The target is a polyhydroxyalkanoic acid system protein from Novosphingobium. Its binding site is a face of beta strands with adjoining loops, and the binder is an antibody Fv.

Target sequence: MRLTVPHTLGREAAVARIRAREHEIADIMPSMAKVTTAWSGEDRLDLRVEAMGKTIHGAVEVGDETVSFEFDLPAALSFAEPMIRAAVEPRAQKLLA

Starting design: VH: QVQLQESGPGLVKPSETLSLTCTVSGFLDKFLIYHWVRQAPGKGLEWLGVIDTSGDSFYNTPFTSRLTISVDTSKNQFSLKLSSVTAADTAVYYCARGRLRILEHWGQGTLVTVSS VL: EIVLTQSPDFQSVTPKEKVTITCRASQSVKDNLHWYQQKPDQSPKLLIKHATRLVSGIPSRFSGSGSGTDFTLTINSLEAEDAATYYCQQTYSDAWTFGQGTKLEIK

Here is the predicted structure of the unmutated complex.
Amino acid sequence: MRLTVPHTLGREAAVARIRAREHEIADIMPSMAKVTTAWSGEDRLDLRVEAMGKTIHGAVEVGDETVSFEFDLPAALSFAEPMIRAAVEPRAQKLLA
Amino acid sequence: QVQLQESGPGLVKPSETLSLTCTVSGFLDKFLIYHWVRQAPGKGLEWLGVIDTSGDSFYNTPFTSRLTISVDTSKNQFSLKLSSVTAADTAVYYCARGRLRILEHWGQGTLVTVSS
Amino acid sequence: EIVLTQSPDFQSVTPKEKVTITCRASQSVKDNLHWYQQKPDQSPKLLIKHATRLVSGIPSRFSGSGSGTDFTLTINSLEAEDAATYYCQQTYSDAWTFGQGTKLEIK
Repeated sequence: MRLTVPHTLGREAAVARIRAREHEIADIMPSMAKVTTAWSGEDRLDLRVEAMGKTIHGAVEVGDETVSFEFDLPAALSFAEPMIRAAVEPRAQKLLA
Repeated sequence: QVQLQESGPGLVKPSETLSLTCTVSGFLDKFLIYHWVRQAPGKGLEWLGVIDTSGDSFYNTPFTSRLTISVDTSKNQFSLKLSSVTAADTAVYYCARGRLRILEHWGQGTLVTVSS
Repeated sequence: EIVLTQSPDFQSVTPKEKVTITCRASQSVKDNLHWYQQKPDQSPKLLIKHATRLVSGIPSRFSGSGSGTDFTLTINSLEAEDAATYYCQQTYSDAWTFGQGTKLEIK
């Protein structure tokens, strides 16, 4: 799944806001998920989410006018997309306002 | 700069098992997905399967009964075994890696010929 | 399975011309479509991800557009080094697929 949030901050300011809140990413995910993060460049944050005996890969990509959140959900978990979107989108909109 | 290098026999007899290894410079990154893709001579790209460093794998449907992908993080390697090969399995085999399902870095490829 | 159909299969082109390659998906893939370049006797190389996002280090003469089922790769001023086969890839479904390829050849 992929979610894109617009912003007017510019890339560097948006990265700075995400870095300041990186430790809170686990709070957005379901409570039984273990979240590991690492930056793979100045504008890309890699995510590794361990939940229900599975590893789910994700990424946050920061652009000049948007931030994209992507998770590699298998088709069997597609029913959870609305819940994940509802948890991520409002928080990301507030962070990037 | 990451480097991926395929290695293994270039010639395999019909009905035998094709076995390849991809060696990754540095380390196997736990945030990335590692792929095998092949290309028959003069044909397009065909995705075979993926593995991550935890050993979670997923195979393209036509290959689920014949394909095994494995990972050895201590050697910075992941491997392909394709059983019961025929001439239709003659191809250049690529290893690759990337974030999610996008193939950001590719090995040089190795030709495997299935012939008597 | 989501089938990607590229057009044309082959095109003979002149340097400095604008070149357009299309990829049509058998069902919507949203923006989960990516473009690769494969020069003769080389490995594929990622050019564009998510339909429109140019990868760092790729020349700005390359651009991508489209969403849903119809996608386009454009080379605004072709250079001789752009002679290659181009592939689209969808990652929307669990069974990822590639288009059949479009070969560009310099006249």

Residues are numbered sequentially along each chain, not by an antibody scheme. The site surrounds target H57 and is rich in charges, including acidic D46, E61, E70 and D72 and basic R2, R44 and R48. Every structure and effect described here is computed, not measured.

## Heavy I33V/E104R

Heavy I33, in CDR-H1, rests against target H57, while heavy E104, in CDR-H3, forms a salt bridge with target R44. Does heavy I33V/E104R raise, lower or preserve binding?

It roughly preserves predicted binding, so the starting design remains the current lead. Valine still touches target H57, but arginine finds no steady partner, and heavy F31 loses its backbone hydrogen bond to that histidine. The E104 bridge seems dispensable, at least in this pairing.

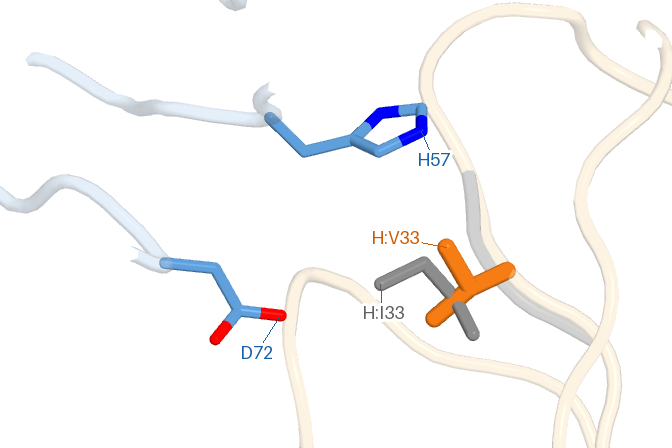
Heavy I33V beside target H57 and D72, with the old side chain gray, the new one orange and target residues blue. Throughout, dashed lines are the polar contacts of just the one model drawn; the discussion ignores those that don't recur across predictions.

## Heavy I33K

With heavy I33K, which puts a charge in place of that same isoleucine against target H57, is binding tightened or loosened?

Greatly tightened, by the look of the prediction, and this variant becomes the current lead. Lysine keeps the histidine contact and adds a salt bridge to target D72. Elsewhere, heavy R99 gains a hydrogen bond to target S40, and heavy L100 stops touching target D72. Lysine probably suits this spot because its long stem can lie against the ring while its positive tip reaches the acid.

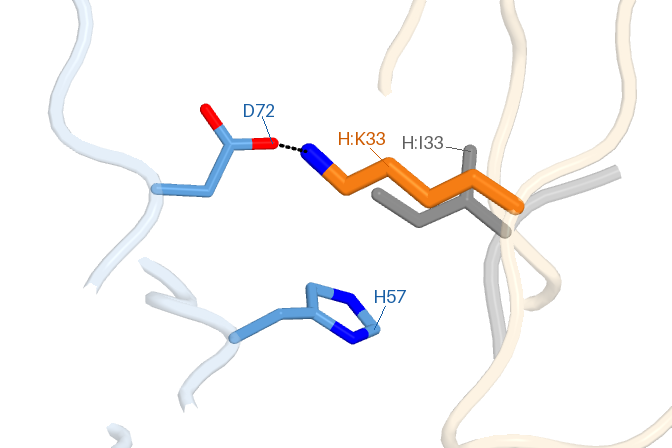
Heavy I33K with target H57 and D72.

## Heavy G55E/light T91V

Neither heavy G55, in CDR-H2, nor light T91, in CDR-L3, steadily contacts the target. If you were ordering heavy G55E/light T91V, would you expect better or worse binding?

Better; predicted binding improves, and both swaps join heavy I33K in the current lead. Neither new residue makes steady contact, although heavy S54 gains a hydrogen bond to target R48. The benefit may be indirect, through loop shape, and cannot be assigned to either swap.

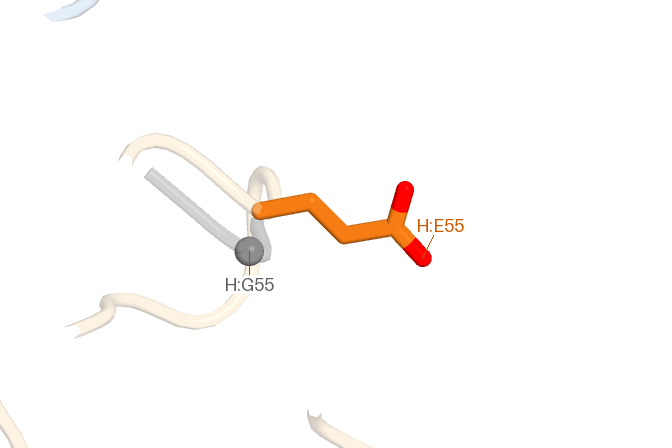
Heavy G55E, with no target residue near enough to draw.

## Heavy K30P

Heavy K30, in CDR-H1, leans on target R48 and hydrogen-bonds to it through its own backbone. What happens if we go with heavy K30P?

Predicted binding is roughly unchanged, and the current lead stays. Proline keeps both interactions, suggesting that they do not need lysine's charge.

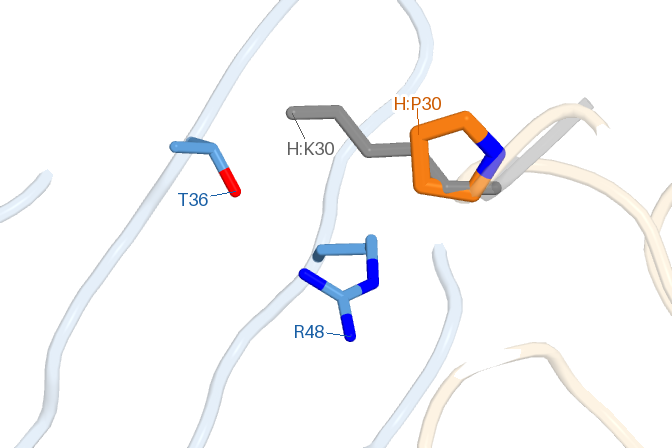
Heavy K30P with target T36 and R48.

## Light R53Y/D94F

Light R53, in CDR-L2, forms a salt bridge with target E61. Light D94, in CDR-L3, lies against target P74 and A75 and hydrogen-bonds to the latter's backbone. Is light R53Y/D94F harmful or helpful?

Very harmful, according to the prediction, so it is dropped. Tyrosine only grazes target R2 and T4, and phenylalanine has no steady contact. Light H50 gains a hydrogen bond to target E70, apparently too little to offset the lost polar interactions. Either swap could be responsible.

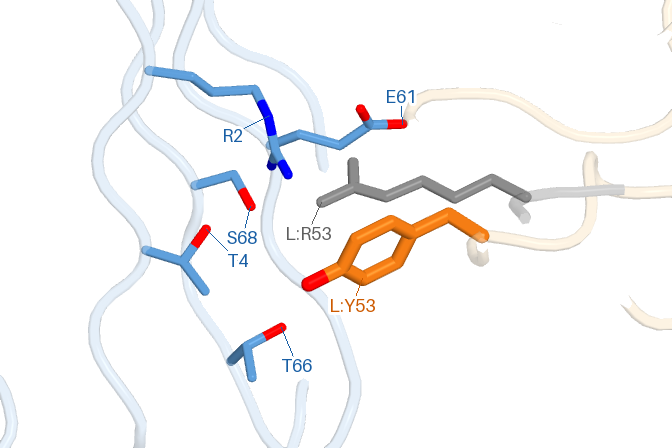
Light R53Y with target R2, T4, E61, T66 and S68.

## Heavy R101Y

Heavy R101, in CDR-H3, lies against target D72, forms a salt bridge with it and hydrogen-bonds to the backbone of target L73. Does heavy R101Y raise, lower or preserve binding?

It lowers predicted binding sharply, so arginine stays. Tyrosine still touches target D72 but makes neither polar bond. Nearby contacts also shift, with heavy D52 losing its hydrogen bond to target H57. The likely lesson is that this acidic patch needs arginine's charge and hydrogen-bond donors more than bulk.

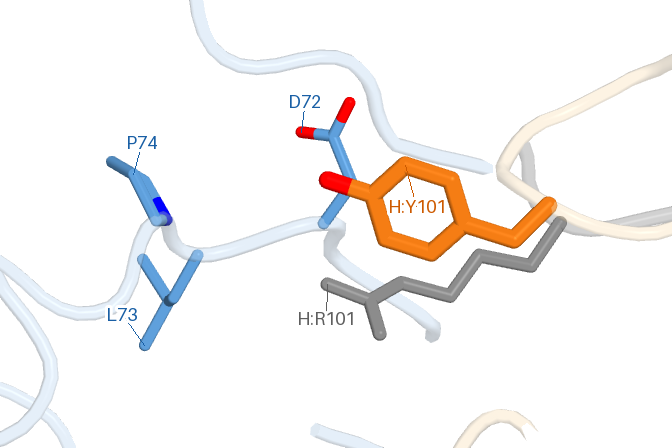
Heavy R101Y with target D72, L73 and P74.

## Heavy L100S/light R53Y

Heavy L100, in CDR-H3, covers target H57, G58 and E70, while light R53 pairs with target E61. With heavy L100S/light R53Y, is binding tightened or loosened?

Much loosened in the model, and neither swap is kept. Serine hydrogen-bonds to target E70 but gives up leucine's packing, and tyrosine merely brushes target R2. The lost packing, the lost salt bridge or both could explain the drop.

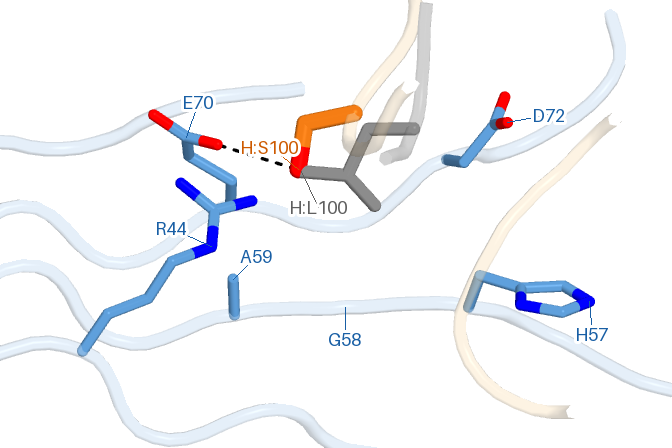
Heavy L100S among target residues including H57, G58 and E70.

## Heavy K30P/light A95V

Heavy K30 touches target R48, whereas light A95, in CDR-L3, has no steady partner. Would heavy K30P/light A95V bind better or worse than the current lead?

Neither; it is predicted to bind about the same and is set aside. Proline again preserves the contacts with target R48, and valine makes no lasting contact, so the interface appears little altered.

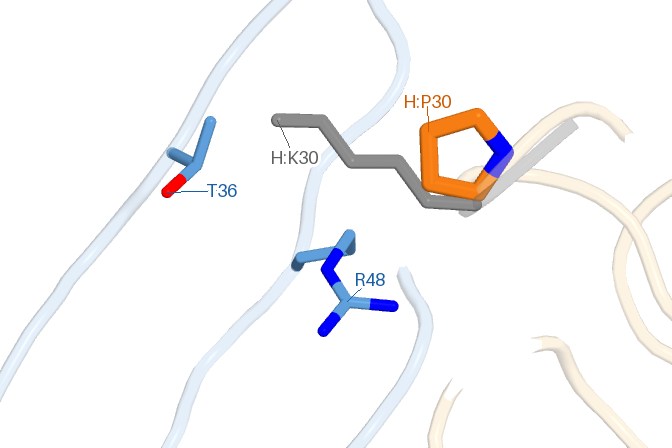
Heavy K30P beside target T36 and R48.

## Heavy K33F

Heavy K33 rests on target H57 and bridges to target D72. What happens to binding with heavy K33F?

It is predicted to get far weaker, so lysine stays. The variant cannot be placed reliably on the target, leaving its contacts unknown. Phenylalanine cannot form a salt bridge, which is a plausible cause.

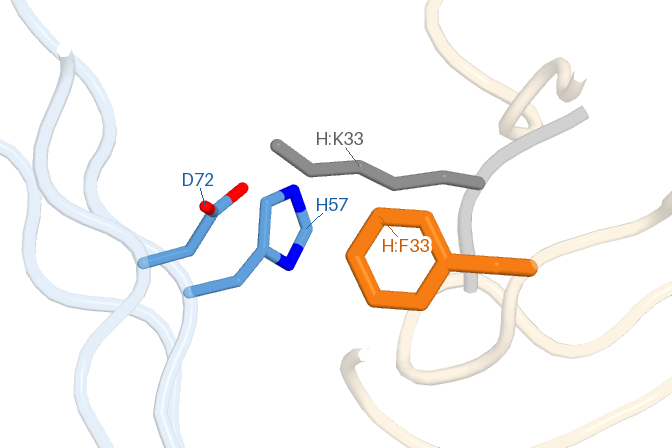
Heavy K33F with target H57 and D72.

## Heavy K33Y

Heavy K33Y replaces the same lysine, between target H57 and D72, with a ring bearing a hydroxyl. Is that harmful or helpful?

Strongly harmful to predicted binding, and the swap is discarded. Tyrosine touches both target residues and even hydrogen-bonds to D72. A neutral hydrogen bond seems a poor substitute for the charge pair, which fits lysine also outperforming isoleucine and phenylalanine.

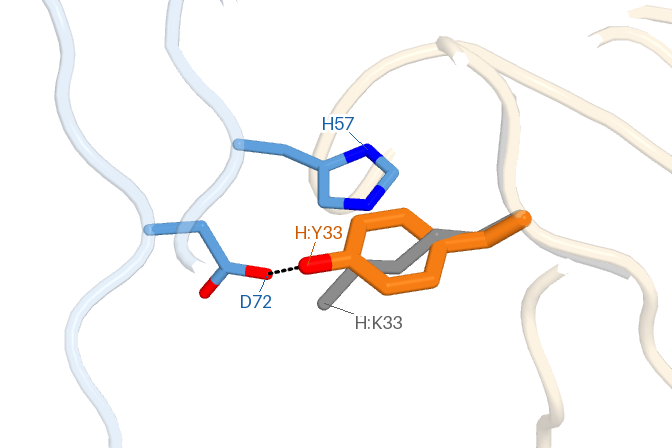
Heavy K33Y with target H57 and D72.

## Heavy L100K/light H50A

Heavy L100 sits over target H57, G58 and E70. Light H50, in CDR-L2, touches and hydrogen-bonds to target R2. Does heavy L100K/light H50A raise, lower or preserve binding?

It lowers computed binding greatly, and the current lead stands. No trustworthy arrangement of the complex emerges, so contacts cannot explain the result. Burying a charge in leucine's place could be costly, as could removing the histidine ring.

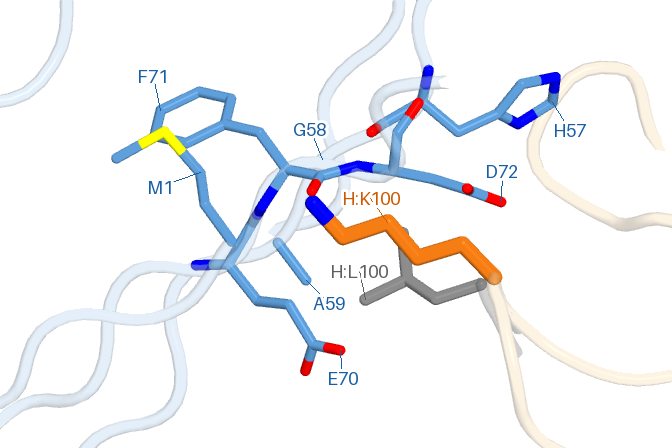
Heavy L100K, laid onto the earlier design's pose, near target residues including H57, G58, E70 and D72.

## Heavy D56N

Heavy D56, in CDR-H2, hydrogen-bonds to the backbone of target T55. With heavy D56N, is binding tightened or loosened?

Seemingly neither, in the prediction, so aspartate stays. Asparagine only skims target T55, suggesting that neither the hydrogen bond nor the negative charge contributes much.

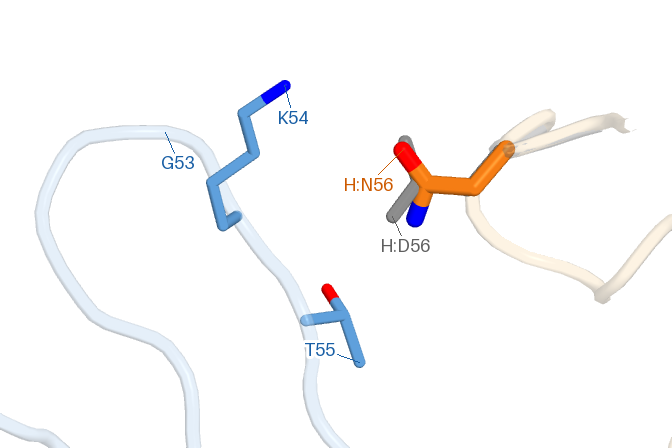
Heavy D56N with target G53, K54 and T55.

## Light D31E

Light D31, in CDR-L1, forms a salt bridge with target R2. If you ordered light D31E, should you expect better or worse binding?

Neither; modelled binding is about the same, and the swap is not adopted. Glutamate keeps the bridge and adds packing against the arginine. Either length of acid appears to serve.

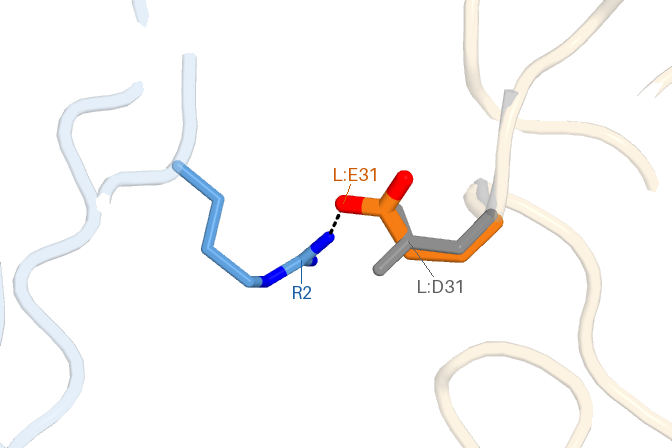
Light D31E with target R2.

## Heavy F31Y/light R53W

Heavy F31, in CDR-H1, nestles among target T36, T37, A38, D46, L47 and R48, and its backbone hydrogen-bonds to target H57. Light R53 pairs with target E61. What happens with heavy F31Y/light R53W?

Predicted binding gets weaker, so both swaps are left behind. Tyrosine keeps most of the packing and hydrogen-bonds to the backbone of target T37, but loses target T36 and H57. Tryptophan touches target E61 without a salt bridge, and light H50 gains a hydrogen bond to target E70. The missing charge pair may matter, though the tyrosine could share the blame.

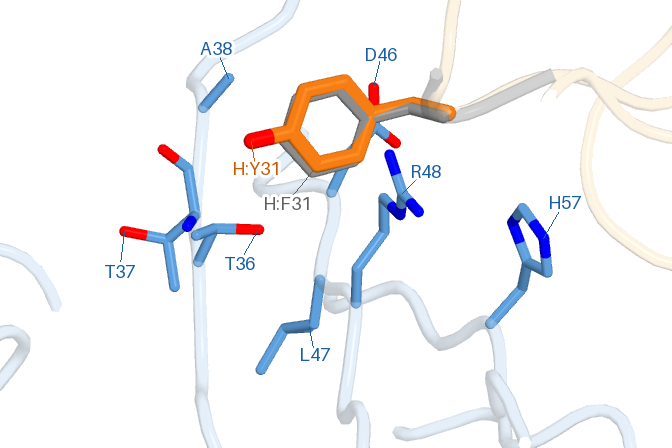
Heavy F31Y with target T36 to A38, D46 to R48 and H57.

## Heavy L100F/R101Y

Heavy L100 covers target H57, G58 and E70, and heavy R101 holds target D72 and L73. Is heavy L100F/R101Y harmful or helpful?

Very harmful, as computed, and the variant is dropped. Its placement is too uncertain to read contacts from. Heavy R101Y was already very costly alone, so the effect of phenylalanine remains unknown.

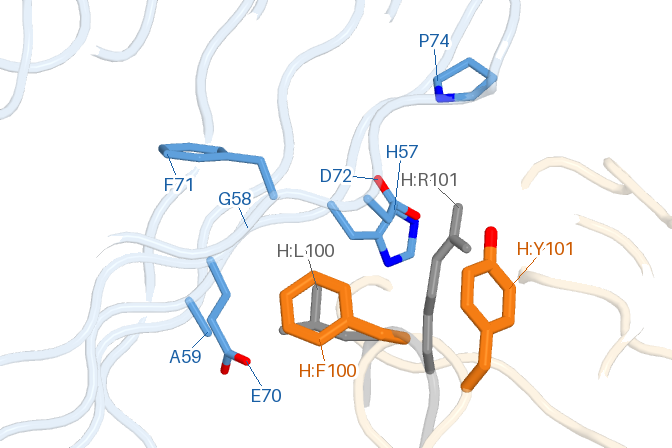
Heavy L100F/R101Y among target residues including H57, E70, D72 and P74.

## Light N32W

Light N32, in CDR-L1, scarcely reaches target R2. Does light N32W raise, lower or preserve binding?

It roughly preserves predicted binding, and the current lead is unchanged. Tryptophan spreads over target M1, R2 and E70, and light H50 gains a hydrogen bond to target E70. The contacts do not explain why this brings no clear gain.

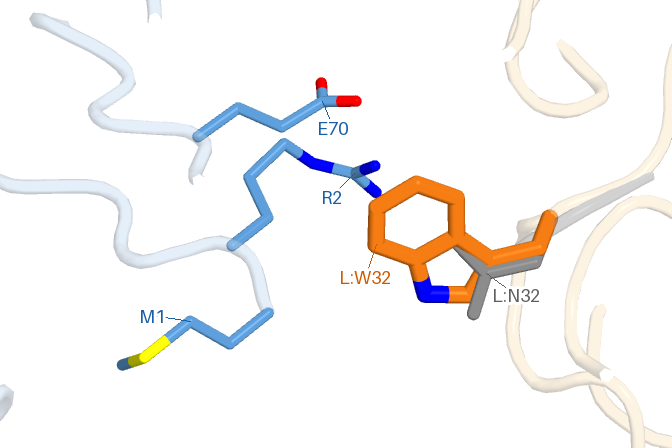
Light N32W with target M1, R2 and E70.

## The resulting design

The best design overall carries heavy I33K/G55E and light T91V. It is predicted to bind far better than the start, with a confidently modelled interface.

Final design: VH: QVQLQESGPGLVKPSETLSLTCTVSGFLDKFLKYHWVRQAPGKGLEWLGVIDTSEDSFYNTPFTSRLTISVDTSKNQFSLKLSSVTAADTAVYYCARGRLRILEHWGQGTLVTVSS VL: EIVLTQSPDFQSVTPKEKVTITCRASQSVKDNLHWYQQKPDQSPKLLIKHATRLVSGIPSRFSGSGSGTDFTLTINSLEAEDAATYYCQQVYSDAWTFGQGTKLEIK

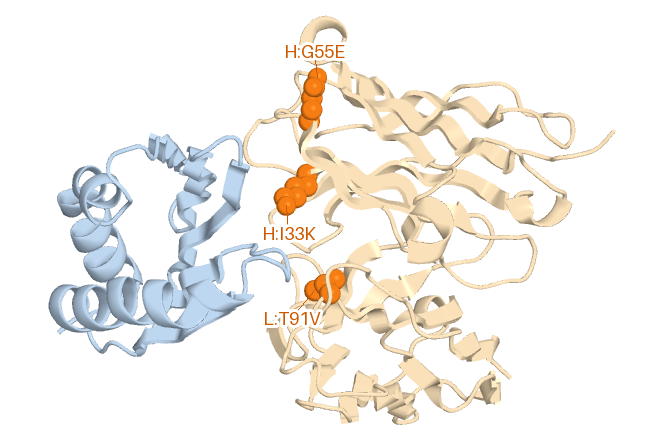
The whole final complex, with the target pale blue, the binder pale orange and side chains that differ from the start as orange spheres.

Above all, the predictions favor long, positive side chains beside target D72: lysine at heavy 33 and arginine at heavy 101. They also favor heavy E55 and light V91, tested only together. Less certainly, since these positions changed only in paired swaps, they support keeping heavy F31 and L100 for nonpolar packing, light R53 for its salt bridge, and light H50 and D94 for hydrogen bonds.

Heavy 30 and 56 and light 31, 32 and 95 tolerate the swaps tried without clear predicted benefit. The changes to avoid are aromatic rings at heavy 33 or 101, and probably at light 53, where a ring may still touch the target but gives up a charge pair.